Trying swaps on a minibinder for a C2 domain-containing protein

The target is a C2 domain-containing protein from Mesangiospermae: MVDRLLGILKVRVLRGVDLAVRDFLRSSDPYVILRMGKQKLKTRVISRSVNPEWNEELTLTVENPSLPIKLEVYDKDTFSFDDPMGKAEFDIRTLFEVVQMNLEGLPDGCVITKLMPNRQNCLAEESVIRLENGSVLQDMFLRLRKVECGEIELQLKWMNIPNGRSASLQDYL

The starting minibinder is: MKTFKSKLLPKTFIKIVKLNARQAGAEDLKVTQKENEDGTVSLIGTFIDPKIDLEMEFEIIIPPEDRLSKEEIQKIIKED

Computed backbone of the complex, before any changes:
Amino acid sequence: MVDRLLGILKVRVLRGVDLAVRDFLRSSDPYVILRMGKQKLKTRVISRSVNPEWNEELTLTVENPSLPIKLEVYDKDTFSFDDPMGKAEFDIRTLFEVVQMNLEGLPDGCVITKLMPNRQNCLAEESVIRLENGSVLQDMFLRLRKVECGEIELQLKWMNIPNGRSASLQDYL
Amino acid sequence: MKTFKSKLLPKTFIKIVKLNARQAGAEDLKVTQKENEDGTVSLIGTFIDPKIDLEMEFEIIIPPEDRLSKEEIQKIIKED
Repeated sequence: MVDRLLGILKVRVLRGVDLAVRDFLRSSDPYVILRMGKQKLKTRVISRSVNPEWNEELTLTVENPSLPIKLEVYDKDTFSFDDPMGKAEFDIRTLFEVVQMNLEGLPDGCVITKLMPNRQNCLAEESVIRLENGSVLQDMFLRLRKVECGEIELQLKWMNIPNGRSASLQDYL
Repeated sequence: MKTFKSKLLPKTFIKIVKLNARQAGAEDLKVTQKENEDGTVSLIGTFIDPKIDLEMEFEIIIPPEDRLSKEEIQKIIKED
């Protein structure tokens, strides 16, 4: 019985924009790490790009929606420790609040709400929470901190746990 | 200026308007109902977006049997 699991968060790491240069050829080999609580996931490395297009889906299980999600970008280094290329943090409290609503009757494509950039968050622009094909999604651009430049584009998708104890969580991961 | 179709639950509509008011930083959320000439009811939420100093208005048209009392509306607004 999985009585503490609230849902599955699919984080699509779409791309980086104007990422920091970390080698002498005016480029980098970037990859992204996501952390939520004890979970750690990472994308593949994209060679020689400061505008990488990962378009890679990482899967988090959500037991505590109040935990922040931490994002870090690194340059893969063959001969030493990987160089940091910035970090950001966000949470899913508003997304989870929307998911708990009964959204039956809303048209497909409806924008439910927007989160605005401010001094306390890493949003580079407004972040839209919307309905698509019966799923709740959140679009995000994050401004990286502790680095001279760079943004990361993400898309979050909430997946409900099936209403049945016969289904295994492994079937969805 | 956002109008939602009638199949959305009135409670959900109010929760969405409340969420949008909070995200905008508004402190003056107002929810009213009025009866339309065709017998349907308009459930209307408004607030002023302080960043642009404009009134935002959300409307859903519901059948009269789904009308909420003033007490029900205030209860939903005060939740959480």

All structures and binding effects here are computed, not measured.

What does K7P/K15I/R22N do to affinity for the target? Swaps always refer to the binder, and residues numbered 94 and up belong to the target. In the starting design, our parent, loop residue K7 grazes E104 and G105, while on the first helix K15 packs against M101 and R22 forms a salt bridge with E97. Predicted affinity falls sharply, and no reliable pose emerges. Losing the charge pair may matter, as may stiffening the loop with proline.

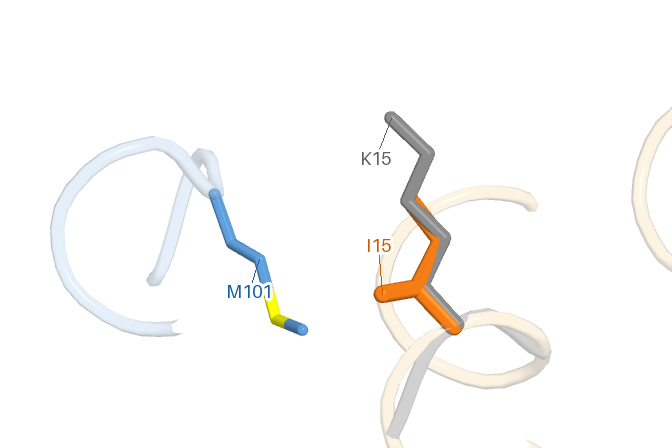
K15I near target M101, overlaid on the parent's pose, with the old side chain gray, the new one orange and the target blue. Each close-up shows one of several predicted models, with close polar atoms joined by dashes; the text goes by what most predictions agree on, which may be fewer bonds.

Does F4M/K15R/K51Y enhance binding? Loop residue F4 rests on target L106, K15 lies against M101, and K51, in another loop, brushes M116. No, predicted binding is about the same, so the parent stays. M4 reaches both L106 and P107, R15 only skims M101, and Y51 finds no lasting partner. Methionine plausibly supplies enough greasy surface to stand in for phenylalanine.

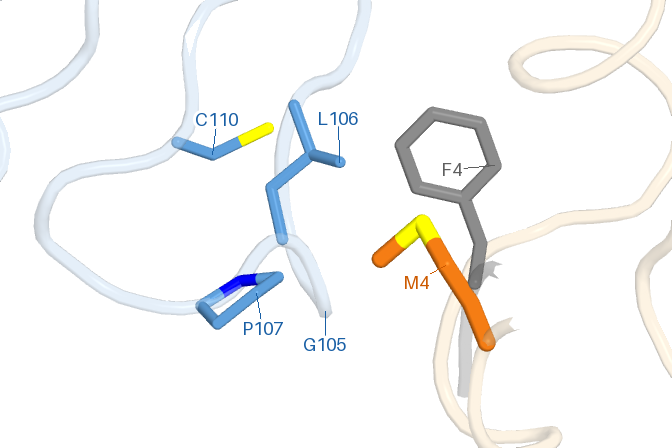
F4M beside target G105, L106, P107 and C110.

Does K7Q/T12V/K15R weaken the interaction? Besides the lysines near E104 and M101, it replaces T12, which hydrogen-bonds from the first helix to the target backbone at N102. Yes, the modelled interaction weakens. Q7 and R15 make only glancing contact, and V12 packs against N102 without the bond. Valine has threonine's shape but no hydroxyl, making it a reasonable suspect.

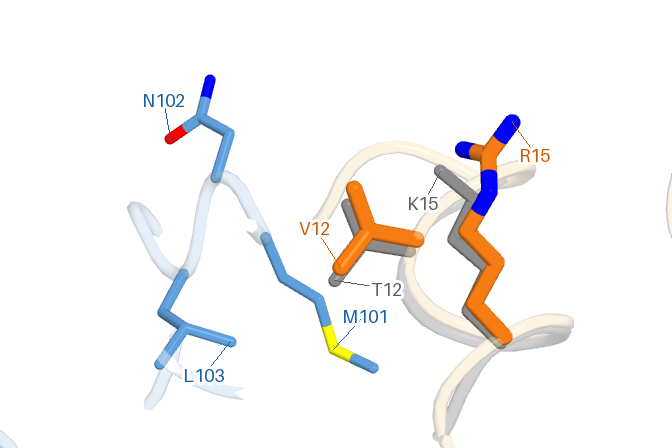
T12V and K15R with target M101, N102 and L103.

Does L9Q/N20H cost us anything? Loop residue L9 leans on target N102, and N20, on the first helix, hydrogen-bonds to T113 and the backbone of I112. Yes, the predicted loss is large, with no dependable pose. Asparagine's small amide suits the polar groups along a strand, and a histidine ring may not fit the same geometry.

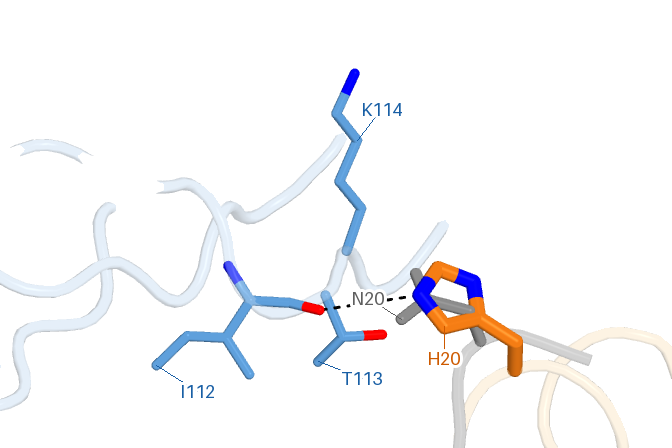
N20H next to target I112, T113 and K114.

What does T12P/Q23L do to affinity? T12 holds the backbone bond to N102, while Q23, further along the helix, lightly touches T94 and the stretch from T113 to L115. It lowers predicted affinity. L23 settles against T113, but P12 only packs on N102, and binder L9 loses its contact there. Proline lacks the hydroxyl and may also strain the helix.

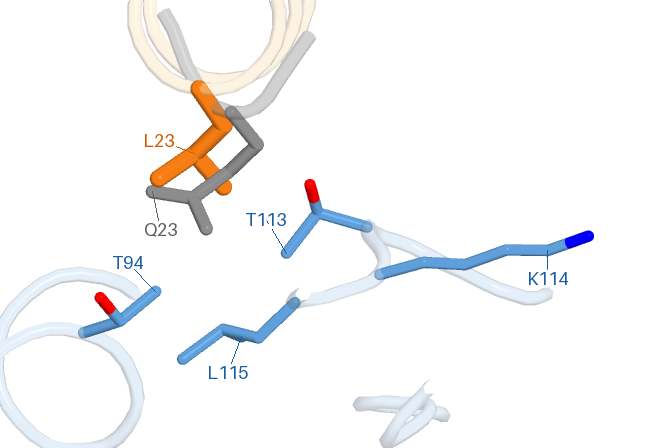
Q23L among target T94, T113, K114 and L115.

Does L19Y/R22K enhance binding? On the first helix, L19 nestles against target T94 and T113, and R22 pairs with E97. No, computed binding drops steeply, and the complex has no trustworthy pose. Tyrosine may be too bulky for the spot, and lysine, though still positive, lacks arginine's reach and forked tip. Either could be responsible.

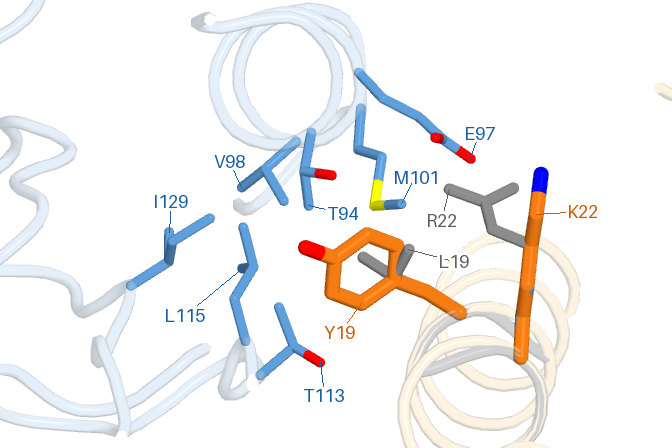
L19Y and R22K overlaid on the parent's pose, near target T94, E97, M101 and T113.

Does K15E/N20G weaken the interaction? K15 lies along target M101, and N20 bonds to the strand at I112 and T113. Yes, the prediction is far weaker and gives no credible pose. Glycine has no side chain to make those bonds and tends to loosen helices, while glutamate may be unwelcome on a target helix that carries E97.

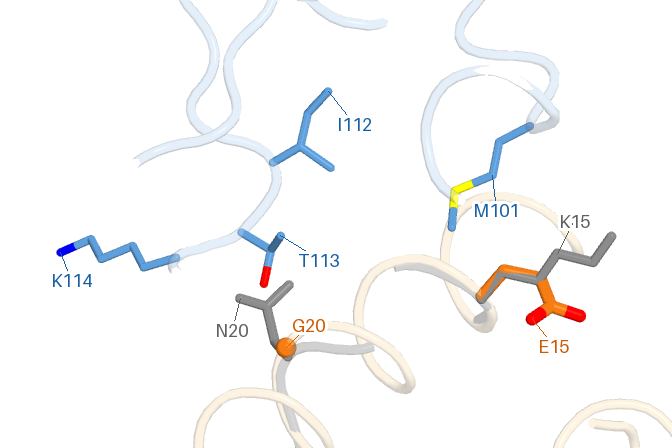
N20G and K15E overlaid on the parent's pose, with target M101, I112, T113 and K114.

Does L9K/I16M/R22H cost us anything? L9 touches target N102, I16 packs from the first helix onto I112, and R22 supplies the salt bridge. Yes, much of the predicted binding goes. M16 still meets I112, but K9 and H22 hold no steady contact, and the binder's T12 bond and K15 packing disappear too. Histidine, short and mostly uncharged, is probably a poor partner for E97.

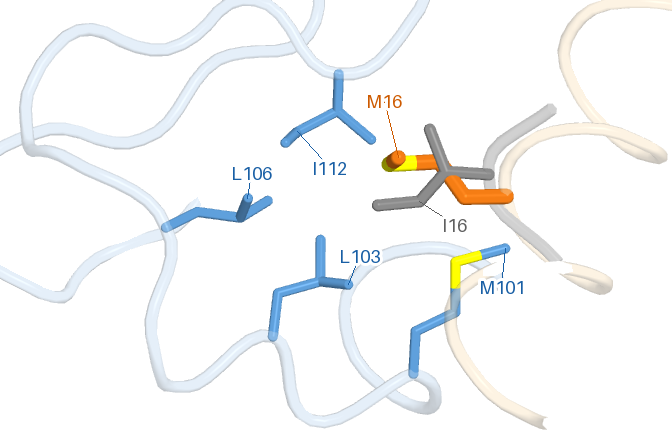
I16M facing target M101, L103, L106 and I112.

What does L8Y/K15R do to affinity? Loop residue L8 sits against target L106, and K15 against M101. It lowers predicted affinity greatly, leaving no convincing pose. Since K15R appeared in a mutant that held level, suspicion falls on tyrosine, whose large, polar-tipped ring may sit badly where one leucine met another.

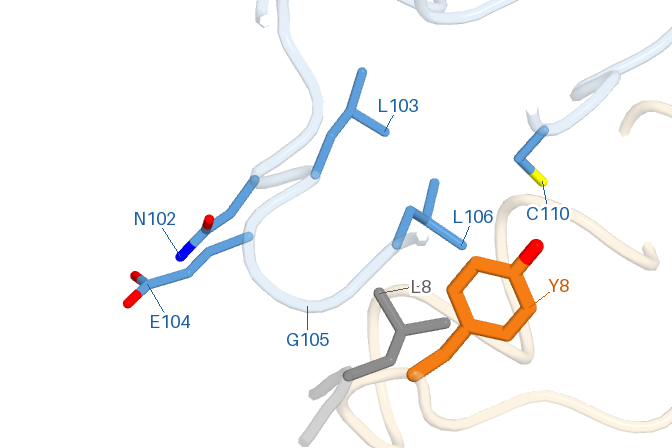
L8Y overlaid on the parent's pose, beside target N102 through L106 and C110.

Does I16V/N20V/Q23Y enhance binding? These positions line one face of the first helix: I16 on target I112, N20 bonded to I112 and T113, and Q23 skimming T113 and its surroundings. No, binding is predicted to be much poorer, and the pose is unresolved. Valine shortens the hydrophobic reach at 16 and cannot make the side-chain hydrogen bonds at 20, either of which could loosen the grip.

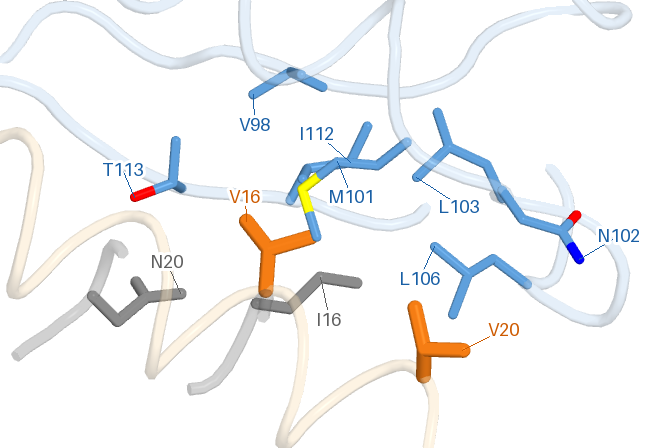
I16V and N20V near target M101, L106, I112 and T113.

Does F4Q/L8F/T12V weaken the interaction? F4 and L8 both cover target L106, and T12 bonds to the N102 backbone. Yes, it is weaker in the model. Q4 has no stable contact, F8 shifts to N102 and E104, V12 merely packs on N102, and binder L9 loses touch with that residue. Uncovering L106 and giving up the hydroxyl are both plausible costs.

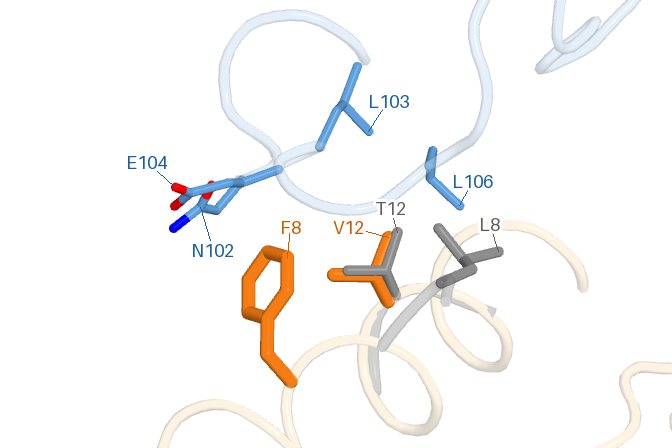
L8F and T12V with target N102, L103, E104 and L106, the parent overlaid on the mutant's pose.

Does K2Q/L9D/K70E cost us anything? L9 packs against target N102, whereas K2, near the start of the chain, and K70, on the second helix, have no steady target contact. No, it gains predicted binding and becomes the parent. D9 only brushes N102 and E104, and Q2 and E70 remain uninvolved, so the contacts do not explain the gain. Leucine at 9 does appear dispensable.

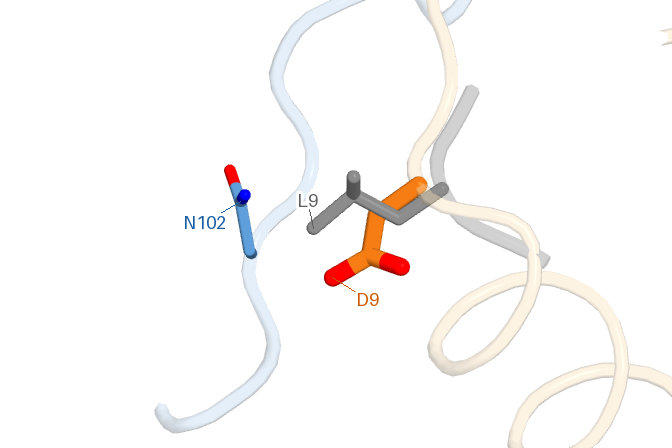
L9D beside target N102.

What does L8F/N20Y do to affinity? In the new parent, L8 still rests on target L106, and N20 bonds to I112 and T113. Predicted affinity plunges, and the binder adopts a different pose. F8 lands on P107, while Y20 bonds to the N102 backbone and packs against N102, L103 and L106. Tyrosine may be too large for asparagine's place on the strand, and the new contacts do not seem to compensate.

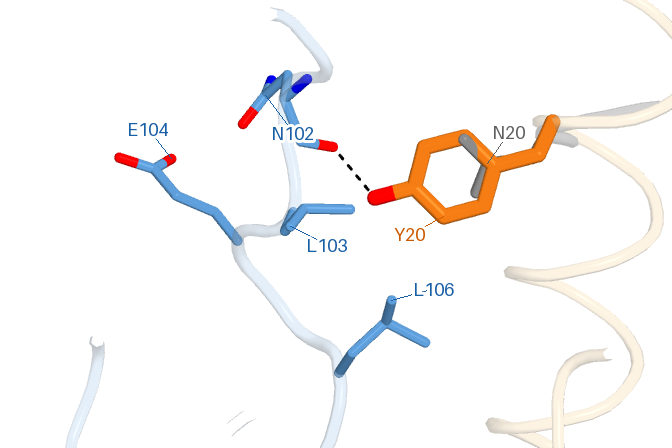
N20Y with target N102, L103, E104 and L106, the parent overlaid on the mutant's pose.

Does K7F/L8I/Q23N enhance binding? K7 grazes target E104 and G105, L8 packs on L106, and Q23 lightly meets the region around T113. No, it reduces modelled binding. F7 barely reaches E104, I8 contacts G105 and L106, and N23 gains hydrogen bonds to T113 and the K114 backbone. The contacts give no clear reason for the decline, though the loop swaps might outweigh the added bonds.

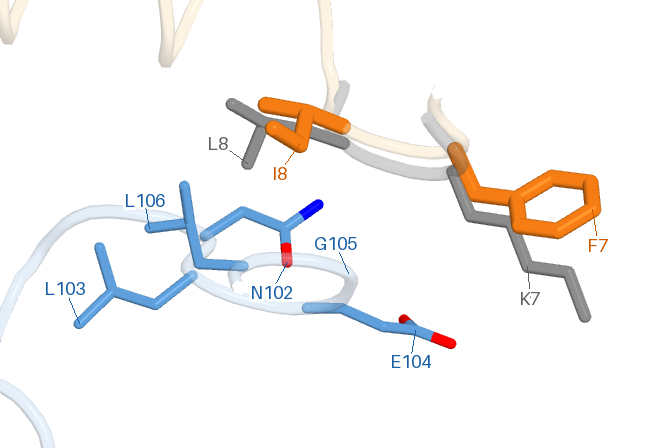
L8I and K7F along the target loop from N102 to L106.

Does I52T/I60S weaken the interaction? I52 is in a loop and I60 in the third strand, and neither has steady contact with the target. No, the predicted interaction tightens greatly, and this mutant becomes the parent. T52 and S60 also stay off the target, but elsewhere F4 reaches C110, S6 packs on L106, and K7 forms a backbone-to-backbone hydrogen bond with G105, while K15's contact with M101 fades. The effect looks indirect, perhaps a change in how the fold presents its opening loop, and neither swap can be credited alone.

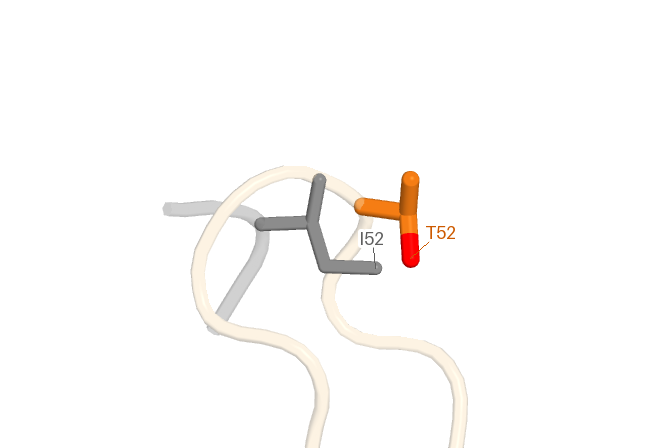
I52T, with no target residue close enough to be drawn.

Does L8K/K15Q/L19I cost us anything? L8 now packs against target L103, G105 and L106, K15 just grazes M101, and L19 sits on T94 and T113. Yes, the computed loss is heavy. Q15 packs on M101, I19 adds E97 and M101 to its contacts, and binder Q23 picks up L115. However, K8 has no lasting contact and K7 lets go of G105, suggesting that a charge in this greasy spot unseats the loop.

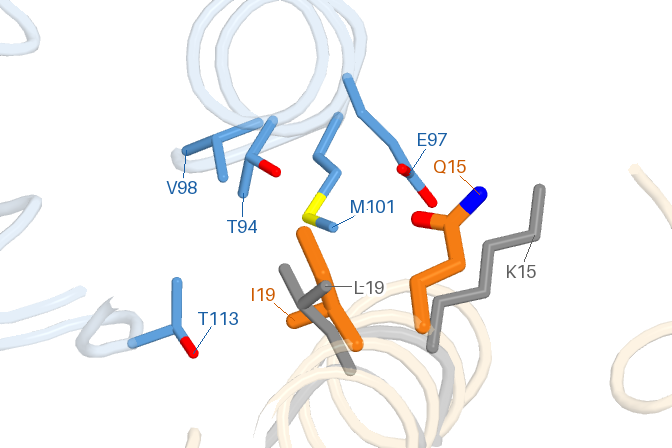
L19I and K15Q with target T94, E97, V98, M101 and T113.

What does S6A/K7Y/Q23F do to affinity? S6 touches target L106, K7 packs on G105 and bonds to it through the backbone, and Q23 lies against K114. Expected affinity falls a long way, with no reliable pose. A backbone bond does not require lysine itself, but the swaps may reshape the loop, or phenylalanine may crowd the strand.

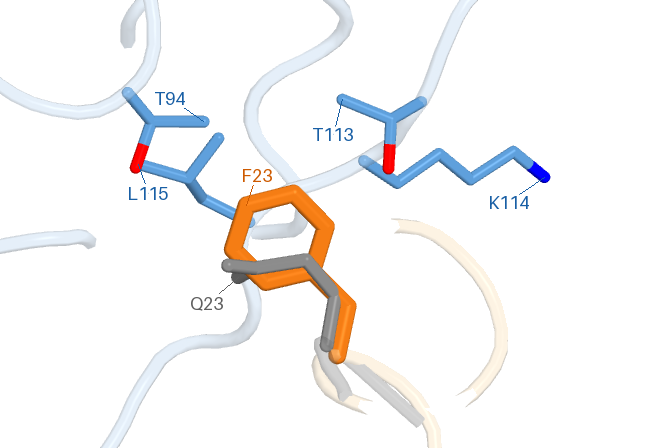
Q23F overlaid on the parent's pose, near target T94, T113, K114 and L115.

The best design overall carries K2Q/L9D/I52T/I60S/K70E and is predicted to bind far better than the start, with a confidently modelled interface: MQTFKSKLDPKTFIKIVKLNARQAGAEDLKVTQKENEDGTVSLIGTFIDPKTDLEMEFESIIPPEDRLSEEEIQKIIKED

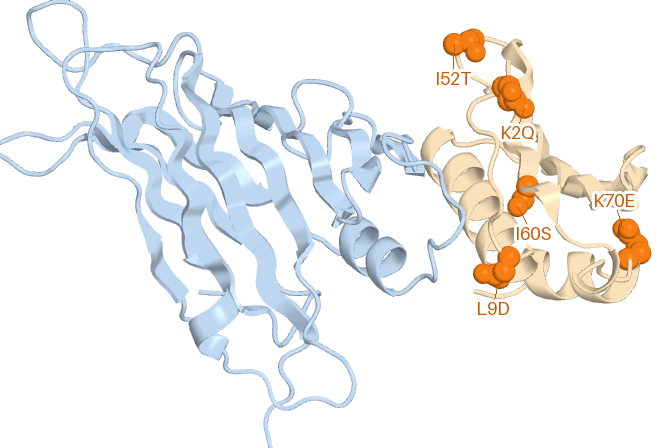
The whole final complex, with the target pale blue, the binder pale orange and the side chains that differ from the start as orange spheres.

For this target, the predictions favor a binder that lays a loop over L103 to L106 and a helix across the surface from T94 to K114. The loop does best with leucine at 8, a hydrophobic residue such as phenylalanine or perhaps methionine at 4, and S6 and K7 positioned against L106 and G105. On the helix, they favor threonine's hydroxyl at 12 for the N102 backbone, aliphatic I16 against M101 and I112, L19 against T94 and T113, asparagine's compact amide at 20 for I112 and T113, and arginine at 22 for E97. Q23 adds packing on K114.

The predictions argue against rings or a positive charge at 8, losing the hydroxyl at 12, and replacing N20 or R22, although every such swap came with others, so blame remains an inference. Extra contacts alone are a poor guide, and positions off the interface deserve attention: the largest predicted gain comes from swaps with no steady target contact at all.